Antibody variants against a bacterial LexA repressor DNA-binding domain-containing protein

The target is a bacterial LexA repressor DNA-binding domain-containing protein: MAAPPRFTEKQGQCLAFIWAYSQINERAPAERDLQRYSGVTPPSVHQMVLTLERVGLIRRKPGVARSIELLVNHNCLPTLQPNQPVKSSVQRY

The starting antibody Fv, with its heavy and light chains each numbered sequentially: VH: QVQLVQSGAEVKKPGASVKVSCKASGYTPTINLMHWVRQAPGQGLEWMGYINLYVGNTKYNEKFRGKATMTSDTSASTAYMELSSLRSDDTAVYYCARLKGDEVGLAYWGQGTTVTVSS VL: DIVMTQSPSTLSASVGDRVTITCKASQDIYTDLAWYQQKPGKAPKLLISDATKLQSGVPSRFSGSGSGTEFTLTISSLQPDDFATYFCQQLASTPYTFGQGTKLEIK

The predicted pose of the binder on its target:
């Protein structure tokens, strides 16, 4: 069995979030969900997704929302670190 | 030092197949993708696709789907590309290449494998 | 597919000239562009990553600029070793397409 790929700390946190989100919600996150988790701008989120794909850590279908699939074993992922929490709001609808 | 060493030149008849190898040696970055690029004589560079050496998944340029088959042997740090049903216009140099870290650019290139298809 | 259009296709210049090669993408590729130099019989050599990042061992007379859809490779003072073919490549979206190349010839 080949050694798992290495990734930067920031990449690792993004991958860990994708995994956790997918387990809880039974579907991949959209880029908006990544934006809410990370607190960065939509272009920065999109560039991270493109980077993860380019380096072989995910695959996805361009133009298809929620198509991200991890290409690393979840056991290799770091513990998800706390981010600035998205405030829970009273139901708006 | 990352080095990509490709198999030697091949001369084939139309209708045959050929399998080109690319072995990574020296210190290997953790990036898992091996890219394949072709260059026909006197022509520019064409991206053919990649294979993820860790997982084995592939992404093909649709121009080469059905023509090229990418495989790998992760225990040997080796990628393969097989070209089937060779025609004279498959005559080209075939390169393997890899990224360096997460920088945008193919930093490591094999020496190229010349495949000549002639009757 | 993202089409990468280089200009000019051929460029004649003299040692000491300032040379500019342009690469235009058919859609926004942010800074996900690389520049390569290729000499006859050799594999391409990465000069510039991420549109602007000079690679180790590449002379400082080479520079890259641009973002979005328009990118430029500049050689500030042409040297004899610089006569070669130059390619851009986008790495934003598969297929990771190359420009058609620019052949830099001695005048």

All structures and binding outcomes here are computed rather than measured.

Trial 1 combines heavy T30→A, L33→S and Y50→N. Heavy T30 rests against target R6, heavy L33 covers target V55 and G56, and heavy Y50 grazes target E53. Would this variant bind less well than the starting design?

Result: Yes, it is predicted to bind far less well, and no reliable placement on the target emerges. Shrinking these side chains together may remove too much contact surface, though no single edit can be blamed.

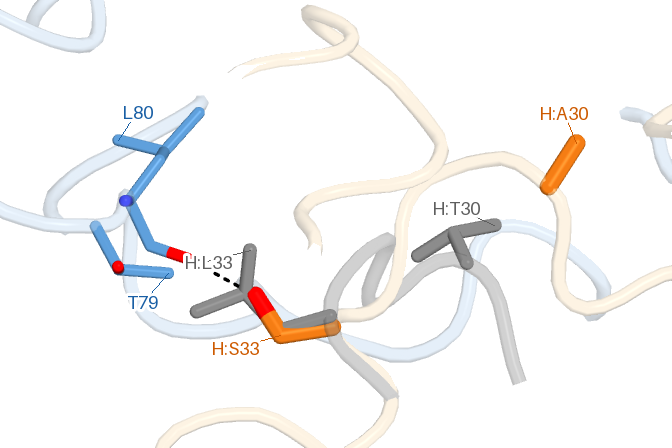
Heavy L33→S and T30→A with target T79 and L80, the old binder overlaid on the new pose (old side chains gray, new ones orange, target residues blue). Only one of the repeated predictions is pictured each time, with dashes for its possible hydrogen bonds; the text goes by what most predictions agree on, which may be fewer bonds.

Trial 2 makes light L91→I and Y96→T. Light L91 lies against target R54 and hydrogen-bonds to it through its backbone, while light Y96 brushes the same arginine. Would you expect these edits to destabilise the complex?

Result: Yes, the complex is predicted to be greatly destabilised, with the binder's position uncertain. Both new side chains branch close to the backbone and may fit poorly around target R54.

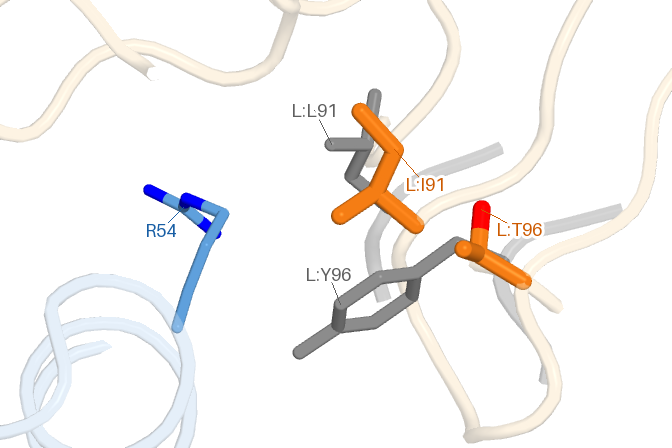
Light L91→I and Y96→T with target R54.

Trial 3 pairs heavy N32→L with light D32→N. Heavy N32 only skims target P5 and V55, and light D32 forms a salt bridge with target R54. Does the antibody bind better with these edits?

Result: Yes, predicted binding improves, and both edits enter the running best. Heavy L32 settles against target P5, and light N32 hydrogen-bonds to target Q47 and R54. Leucine plausibly suits the nonpolar proline ring, while the neutral amide can link polar partners. Either edit could account for the gain.

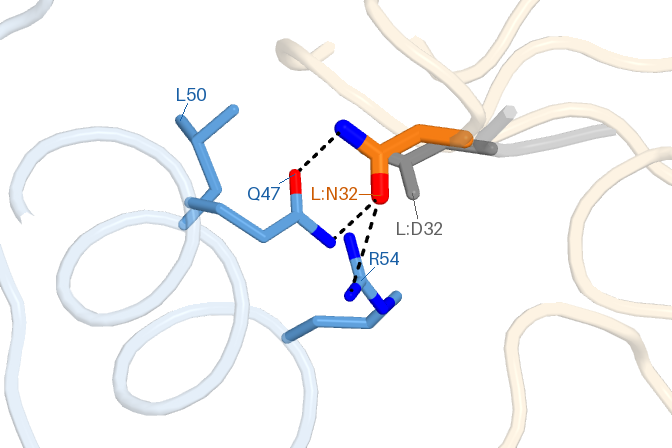
Light D32→N with target Q47, L50 and R54.

Trial 4 makes heavy P29→D, L33→G and Y54→N. Heavy P29 contacts target R6, heavy L33 covers target V55 and G56, and heavy Y54 leans on target P5. Imagine the running best with only these changes. How would its affinity compare?

Result: Predicted affinity is far lower, with no dependable bound arrangement. Losing a proline and gaining a glycine may loosen the first heavy-chain binding loop, but the edits' effects cannot be separated.

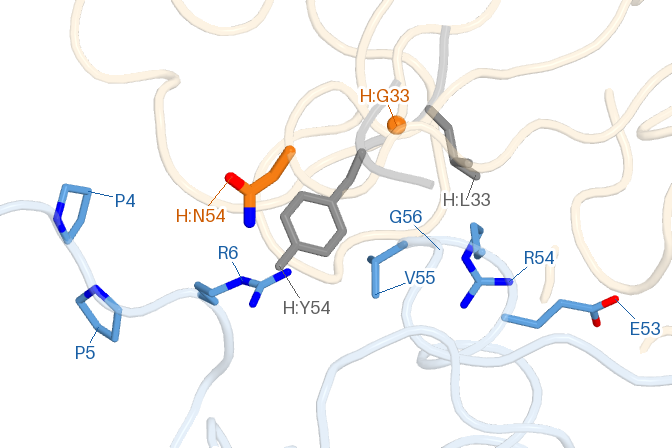
Heavy Y54→N and L33→G with target P4 to R6 and E53 to G56.

Trial 5 makes heavy L32→F, replacing the leucine that sits against target P5. Would this variant bind less well than the running best?

Result: Yes, it is predicted to bind less well. Phenylalanine still meets target P5, so the contacts do not explain the loss. Its larger, rigid ring may fit the space less comfortably.

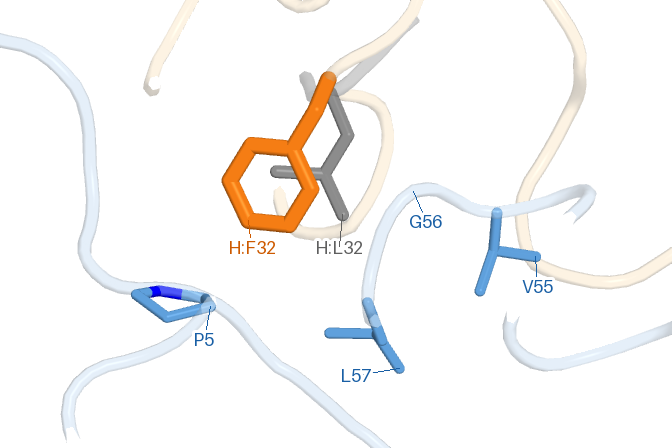
Heavy L32→F with target P5, V55, G56 and L57.

Trial 6 makes heavy N57→Y. The asparagine hardly reaches target R59 and L71. Would you expect this edit to destabilise the complex?

Result: No, the complex is predicted to be stabilised, and the edit joins the running best. Heavy Y57 lies against target R59, where its broad ring probably gives the long arginine side chain more surface to rest on.

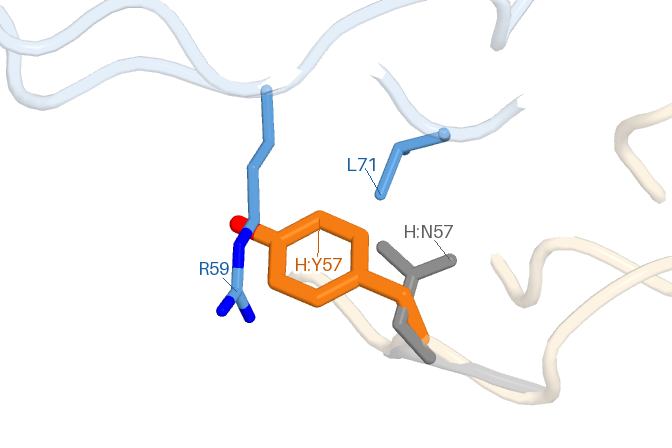
Heavy N57→Y with target R59 and L71.

Trial 7 makes heavy Y50→K. The tyrosine has only glancing contact with target E53. Does the antibody bind better with this edit?

Result: No, predicted binding is far worse. Heavy K50 hydrogen-bonds to the backbone of target E53, and heavy T30 gains a hydrogen bond to the backbone of target P4 and contact with target P5. These gains leave the loss unexplained. The ring may support the binding loops, or a partly buried charge may be costly.

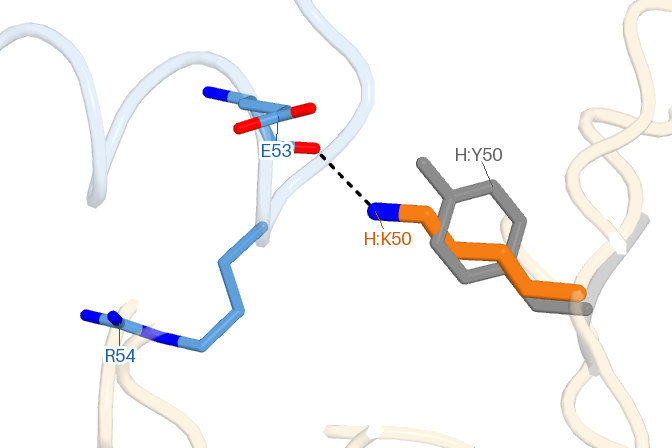
Heavy Y50→K with target E53 and R54.

Trial 8 combines heavy L33→N, Y54→S and D102→N. Heavy L33 covers target V55 and G56, heavy Y54 touches target P5, and heavy D102 hydrogen-bonds to target Q11. If only these residues change, how would affinity compare with the running best?

Result: Predicted affinity is higher, and all three edits are carried forward. Heavy N33 hydrogen-bonds to the backbone of target R54, and heavy N102 keeps the bond to target Q11 while adding contact with target T51. Heavy S54 has no steady partner. Heavy T30 now meets target P5, while heavy L32 loses its packing against target P5 and L57. Well-placed amides may outweigh the lost nonpolar contact, but the credit belongs to the set.

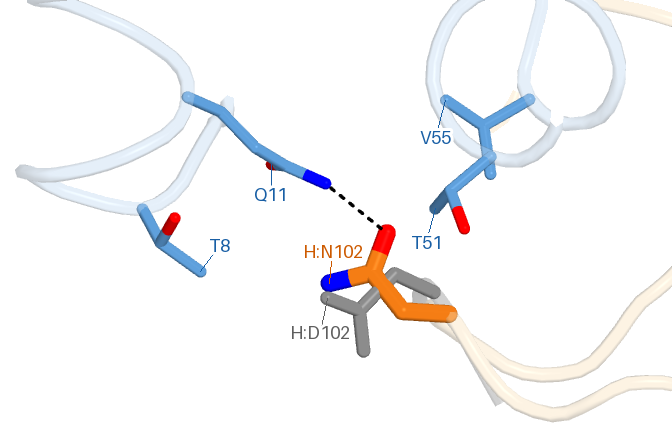
Heavy D102→N with target T8, Q11, T51 and V55.

Trial 9 makes heavy Y57→Q, heavy K59→Y and light A92→F. Heavy Y57 lies across target R59 and L71. Heavy K59 grazes target R60 and P62, and light A92 skims target L50, R54 and R60. Would this variant bind less well than the running best?

Result: Yes, weaker binding is predicted. Heavy Q57 keeps both partners, while heavy Y59 makes no lasting contact. Light F92 meets target H46 and L50, but light Y30 loses target H46. The new ring may merely displace an existing contact, and glutamine may cover its patch less well than tyrosine.

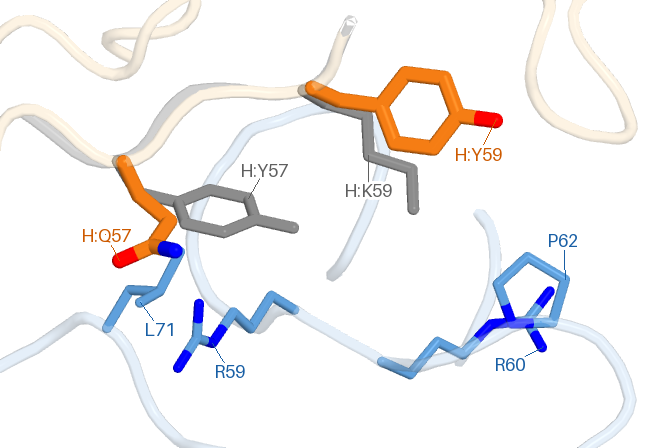
Heavy Y57→Q and K59→Y with target R59, R60, P62 and L71.

Trial 10 makes heavy Y27→Q, heavy L99→Q and light Y30→T. Heavy Y27 has no steady target contact, heavy L99 nestles against target R54 and V55, and light Y30 rests on target H46. Would you expect these edits to destabilise the complex?

Result: Yes, a large loss of stability is predicted. Heavy Q99 retains only target R54, light T30 just brushes target Q47, and heavy T30 loses target P5. A polar amide probably suits target V55 poorly, although the other edits may contribute.

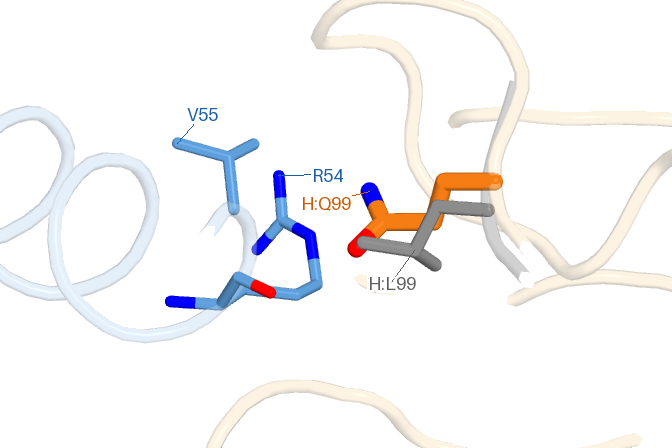
Heavy L99→Q with target R54 and V55.

Trial 11 makes light Y30→L, replacing the ring that rests on target H46. Does the antibody bind better with this edit?

Result: No, predicted binding is about the same, so the running best keeps its tyrosine. Light L30 contacts target Q47 instead, and heavy T30 loses target P5. The new contact seems to compensate, suggesting that a ring is not essential here.

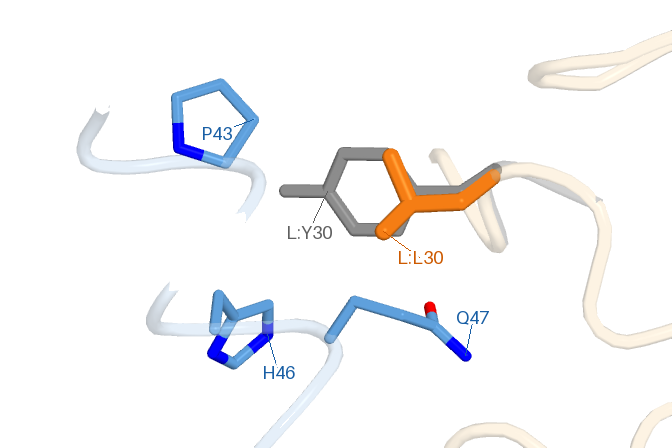
Light Y30→L with target P43, H46 and Q47.

Trial 12 pairs heavy L32→R with heavy Y57→I. Heavy L32 shares a backbone-to-backbone hydrogen bond with target V55, and heavy Y57 spans target R59 and L71. Imagine a binder differing from the running best only by these edits. How would its affinity compare?

Result: Its computed affinity is far lower. Heavy R32 presses against target V55 and L57, heavy I57 reaches only target R59, and heavy T30 loses target P5. A charge among nonpolar residues and the lost contact with target L71 are both plausible costs.

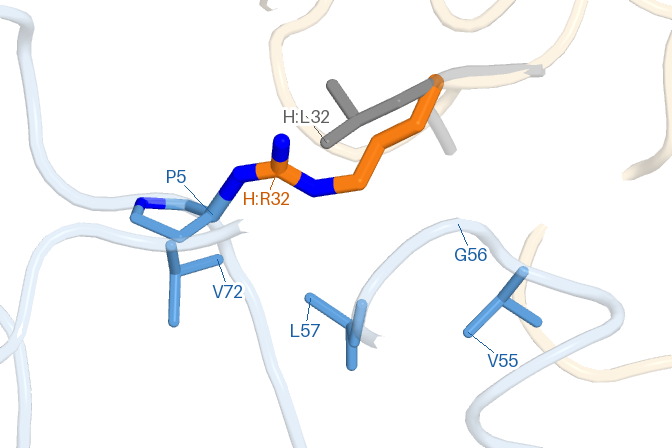
Heavy L32→R with target P5, V55, G56, L57 and V72.

Trial 13 combines heavy T30→D, L99→F and N102→Q. Heavy T30 touches target P5 and R6 and hydrogen-bonds to the latter's backbone. Heavy L99 contacts target R54 and V55, while heavy N102 bonds to target Q11 and touches target T51. Would this variant bind less well than the running best?

Result: Yes, it is modelled as binding less well. Heavy D30 stays against target R6 and forms a salt bridge with it, but lacks the backbone bond and the contact with target P5. Heavy Q102 keeps both partners, and light Y30 gains target P43. Heavy F99 retains only target R54, against which light L91 no longer packs. The larger ring may disturb the fit around that arginine, though this trial does not isolate it.

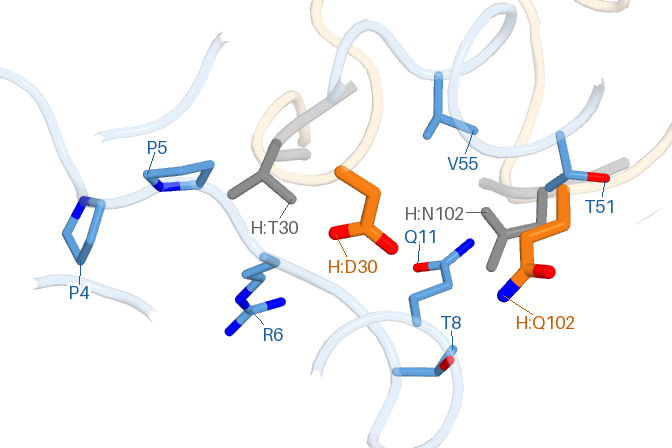
Heavy N102→Q and T30→D with target P5, R6, Q11 and T51.

Trial 14 makes heavy Y50→H, heavy Y57→K and light S93→D. Heavy Y50 grazes target E53, heavy Y57 covers target R59 and L71, and light S93 brushes target P62. Would you expect these edits to destabilise the complex?

Result: Yes, the complex is predicted to be less stable. Heavy H50 has no steady contact, and heavy K57 lies against the similarly charged target R59. Light D93 touches target P62 and forms a salt bridge with target R60, but sits near the acidic target E53. Repulsion may outweigh the new attraction.

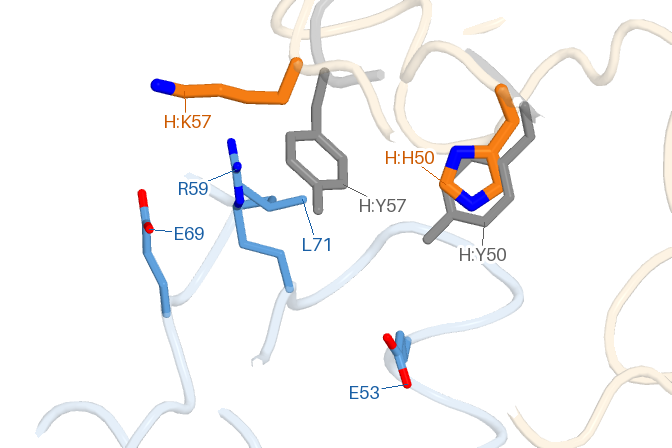
Heavy Y57→K and Y50→H with target E53, R59, E69 and L71.

Trial 15 makes heavy K59→L, heavy L99→Q and light N32→W. Heavy K59 skims target R60 and P62, heavy L99 contacts target R54 and V55, and light N32 hydrogen-bonds to target Q47 and R54. Does the antibody bind better with these edits?

Result: No, predicted binding is far worse, and the binder cannot be placed with confidence. Tryptophan is probably too bulky to reproduce the amide's bonds, and heavy Q99 may share the blame.

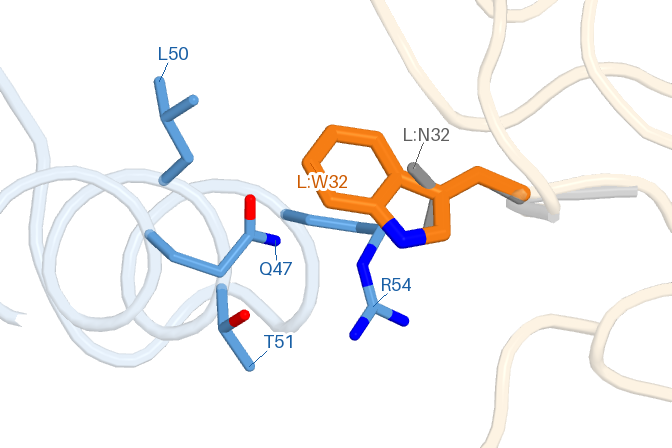
Light N32→W with target Q47, L50, T51 and R54, the old binder overlaid on the new pose.

Trial 16 makes heavy L99→W, replacing the leucine against target R54 and V55. Imagine this as the only change to the running best. How would affinity compare?

Result: Predicted affinity is far lower, with no trustworthy bound structure. Together with the glutamine and phenylalanine variants, this suggests a snug site suited to a medium-sized nonpolar side chain.

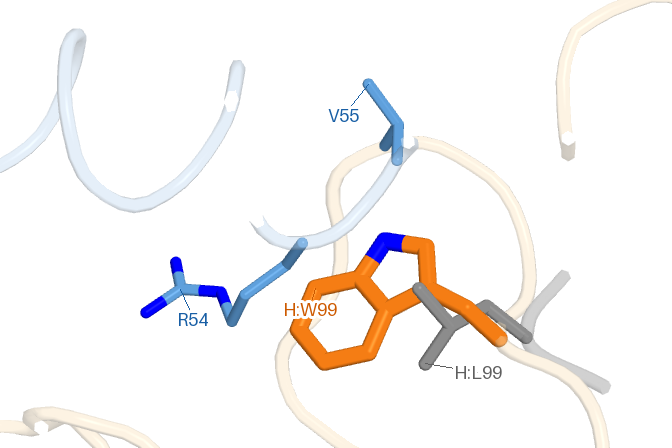
Heavy L99→W with target R54 and V55.

The best design overall comes from trial 8 and carries heavy N32→L, L33→N, Y54→S, N57→Y and D102→N, plus light D32→N. It is predicted to bind far better than the start, with a confidently modelled interface.

Its sequence: VH: QVQLVQSGAEVKKPGASVKVSCKASGYTPTILNMHWVRQAPGQGLEWMGYINLSVGYTKYNEKFRGKATMTSDTSASTAYMELSSLRSDDTAVYYCARLKGNEVGLAYWGQGTTVTVSS VL: DIVMTQSPSTLSASVGDRVTITCKASQDIYTNLAWYQQKPGKAPKLLISDATKLQSGVPSRFSGSGSGTEFTLTISSLQPDDFATYFCQQLASTPYTFGQGTKLEIK

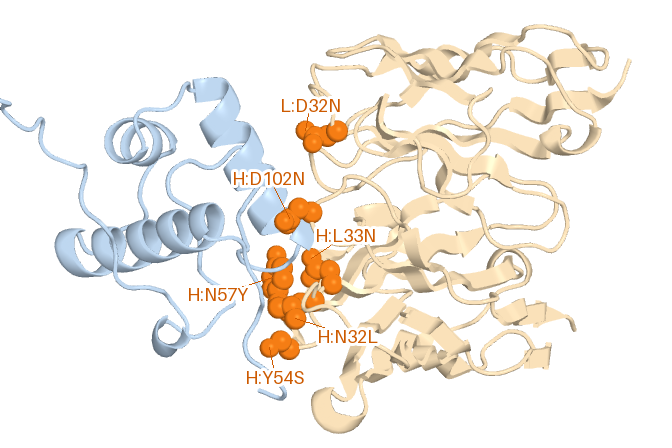
The whole final complex, with the target pale blue, the binder pale orange and side chains that differ from the start as orange spheres.

The predictions favor a binder that closely surrounds target R54 and V55. Medium-sized nonpolar side chains supply the packing: heavy L99, heavy V104 and light L91 against the arginine, and heavy I31 and L99 against the valine. Small neutral amides supply hydrogen bonds, from light N32 to target Q47 and R54, from heavy N33 and N52 to the target backbone at R54 and G56, and from heavy N102 to target Q11.

Around this centre, they favor tyrosine at heavy 57 over target R59 and L71, leucine at heavy 32, and keeping heavy Y50 despite its faint contact. Heavy T30 holds target P5 and R6, while light 30 accepts tyrosine or leucine. Single edits argue against tryptophan at heavy 99, phenylalanine at heavy 32 and lysine at heavy 50. Combined edits warn, less directly, against glutamine at heavy 99, bulk at light 32, changing light L91 and Y96 together, and positive charge beside target V55 or R59. An added hydrogen bond or salt bridge does not by itself ensure better predicted binding.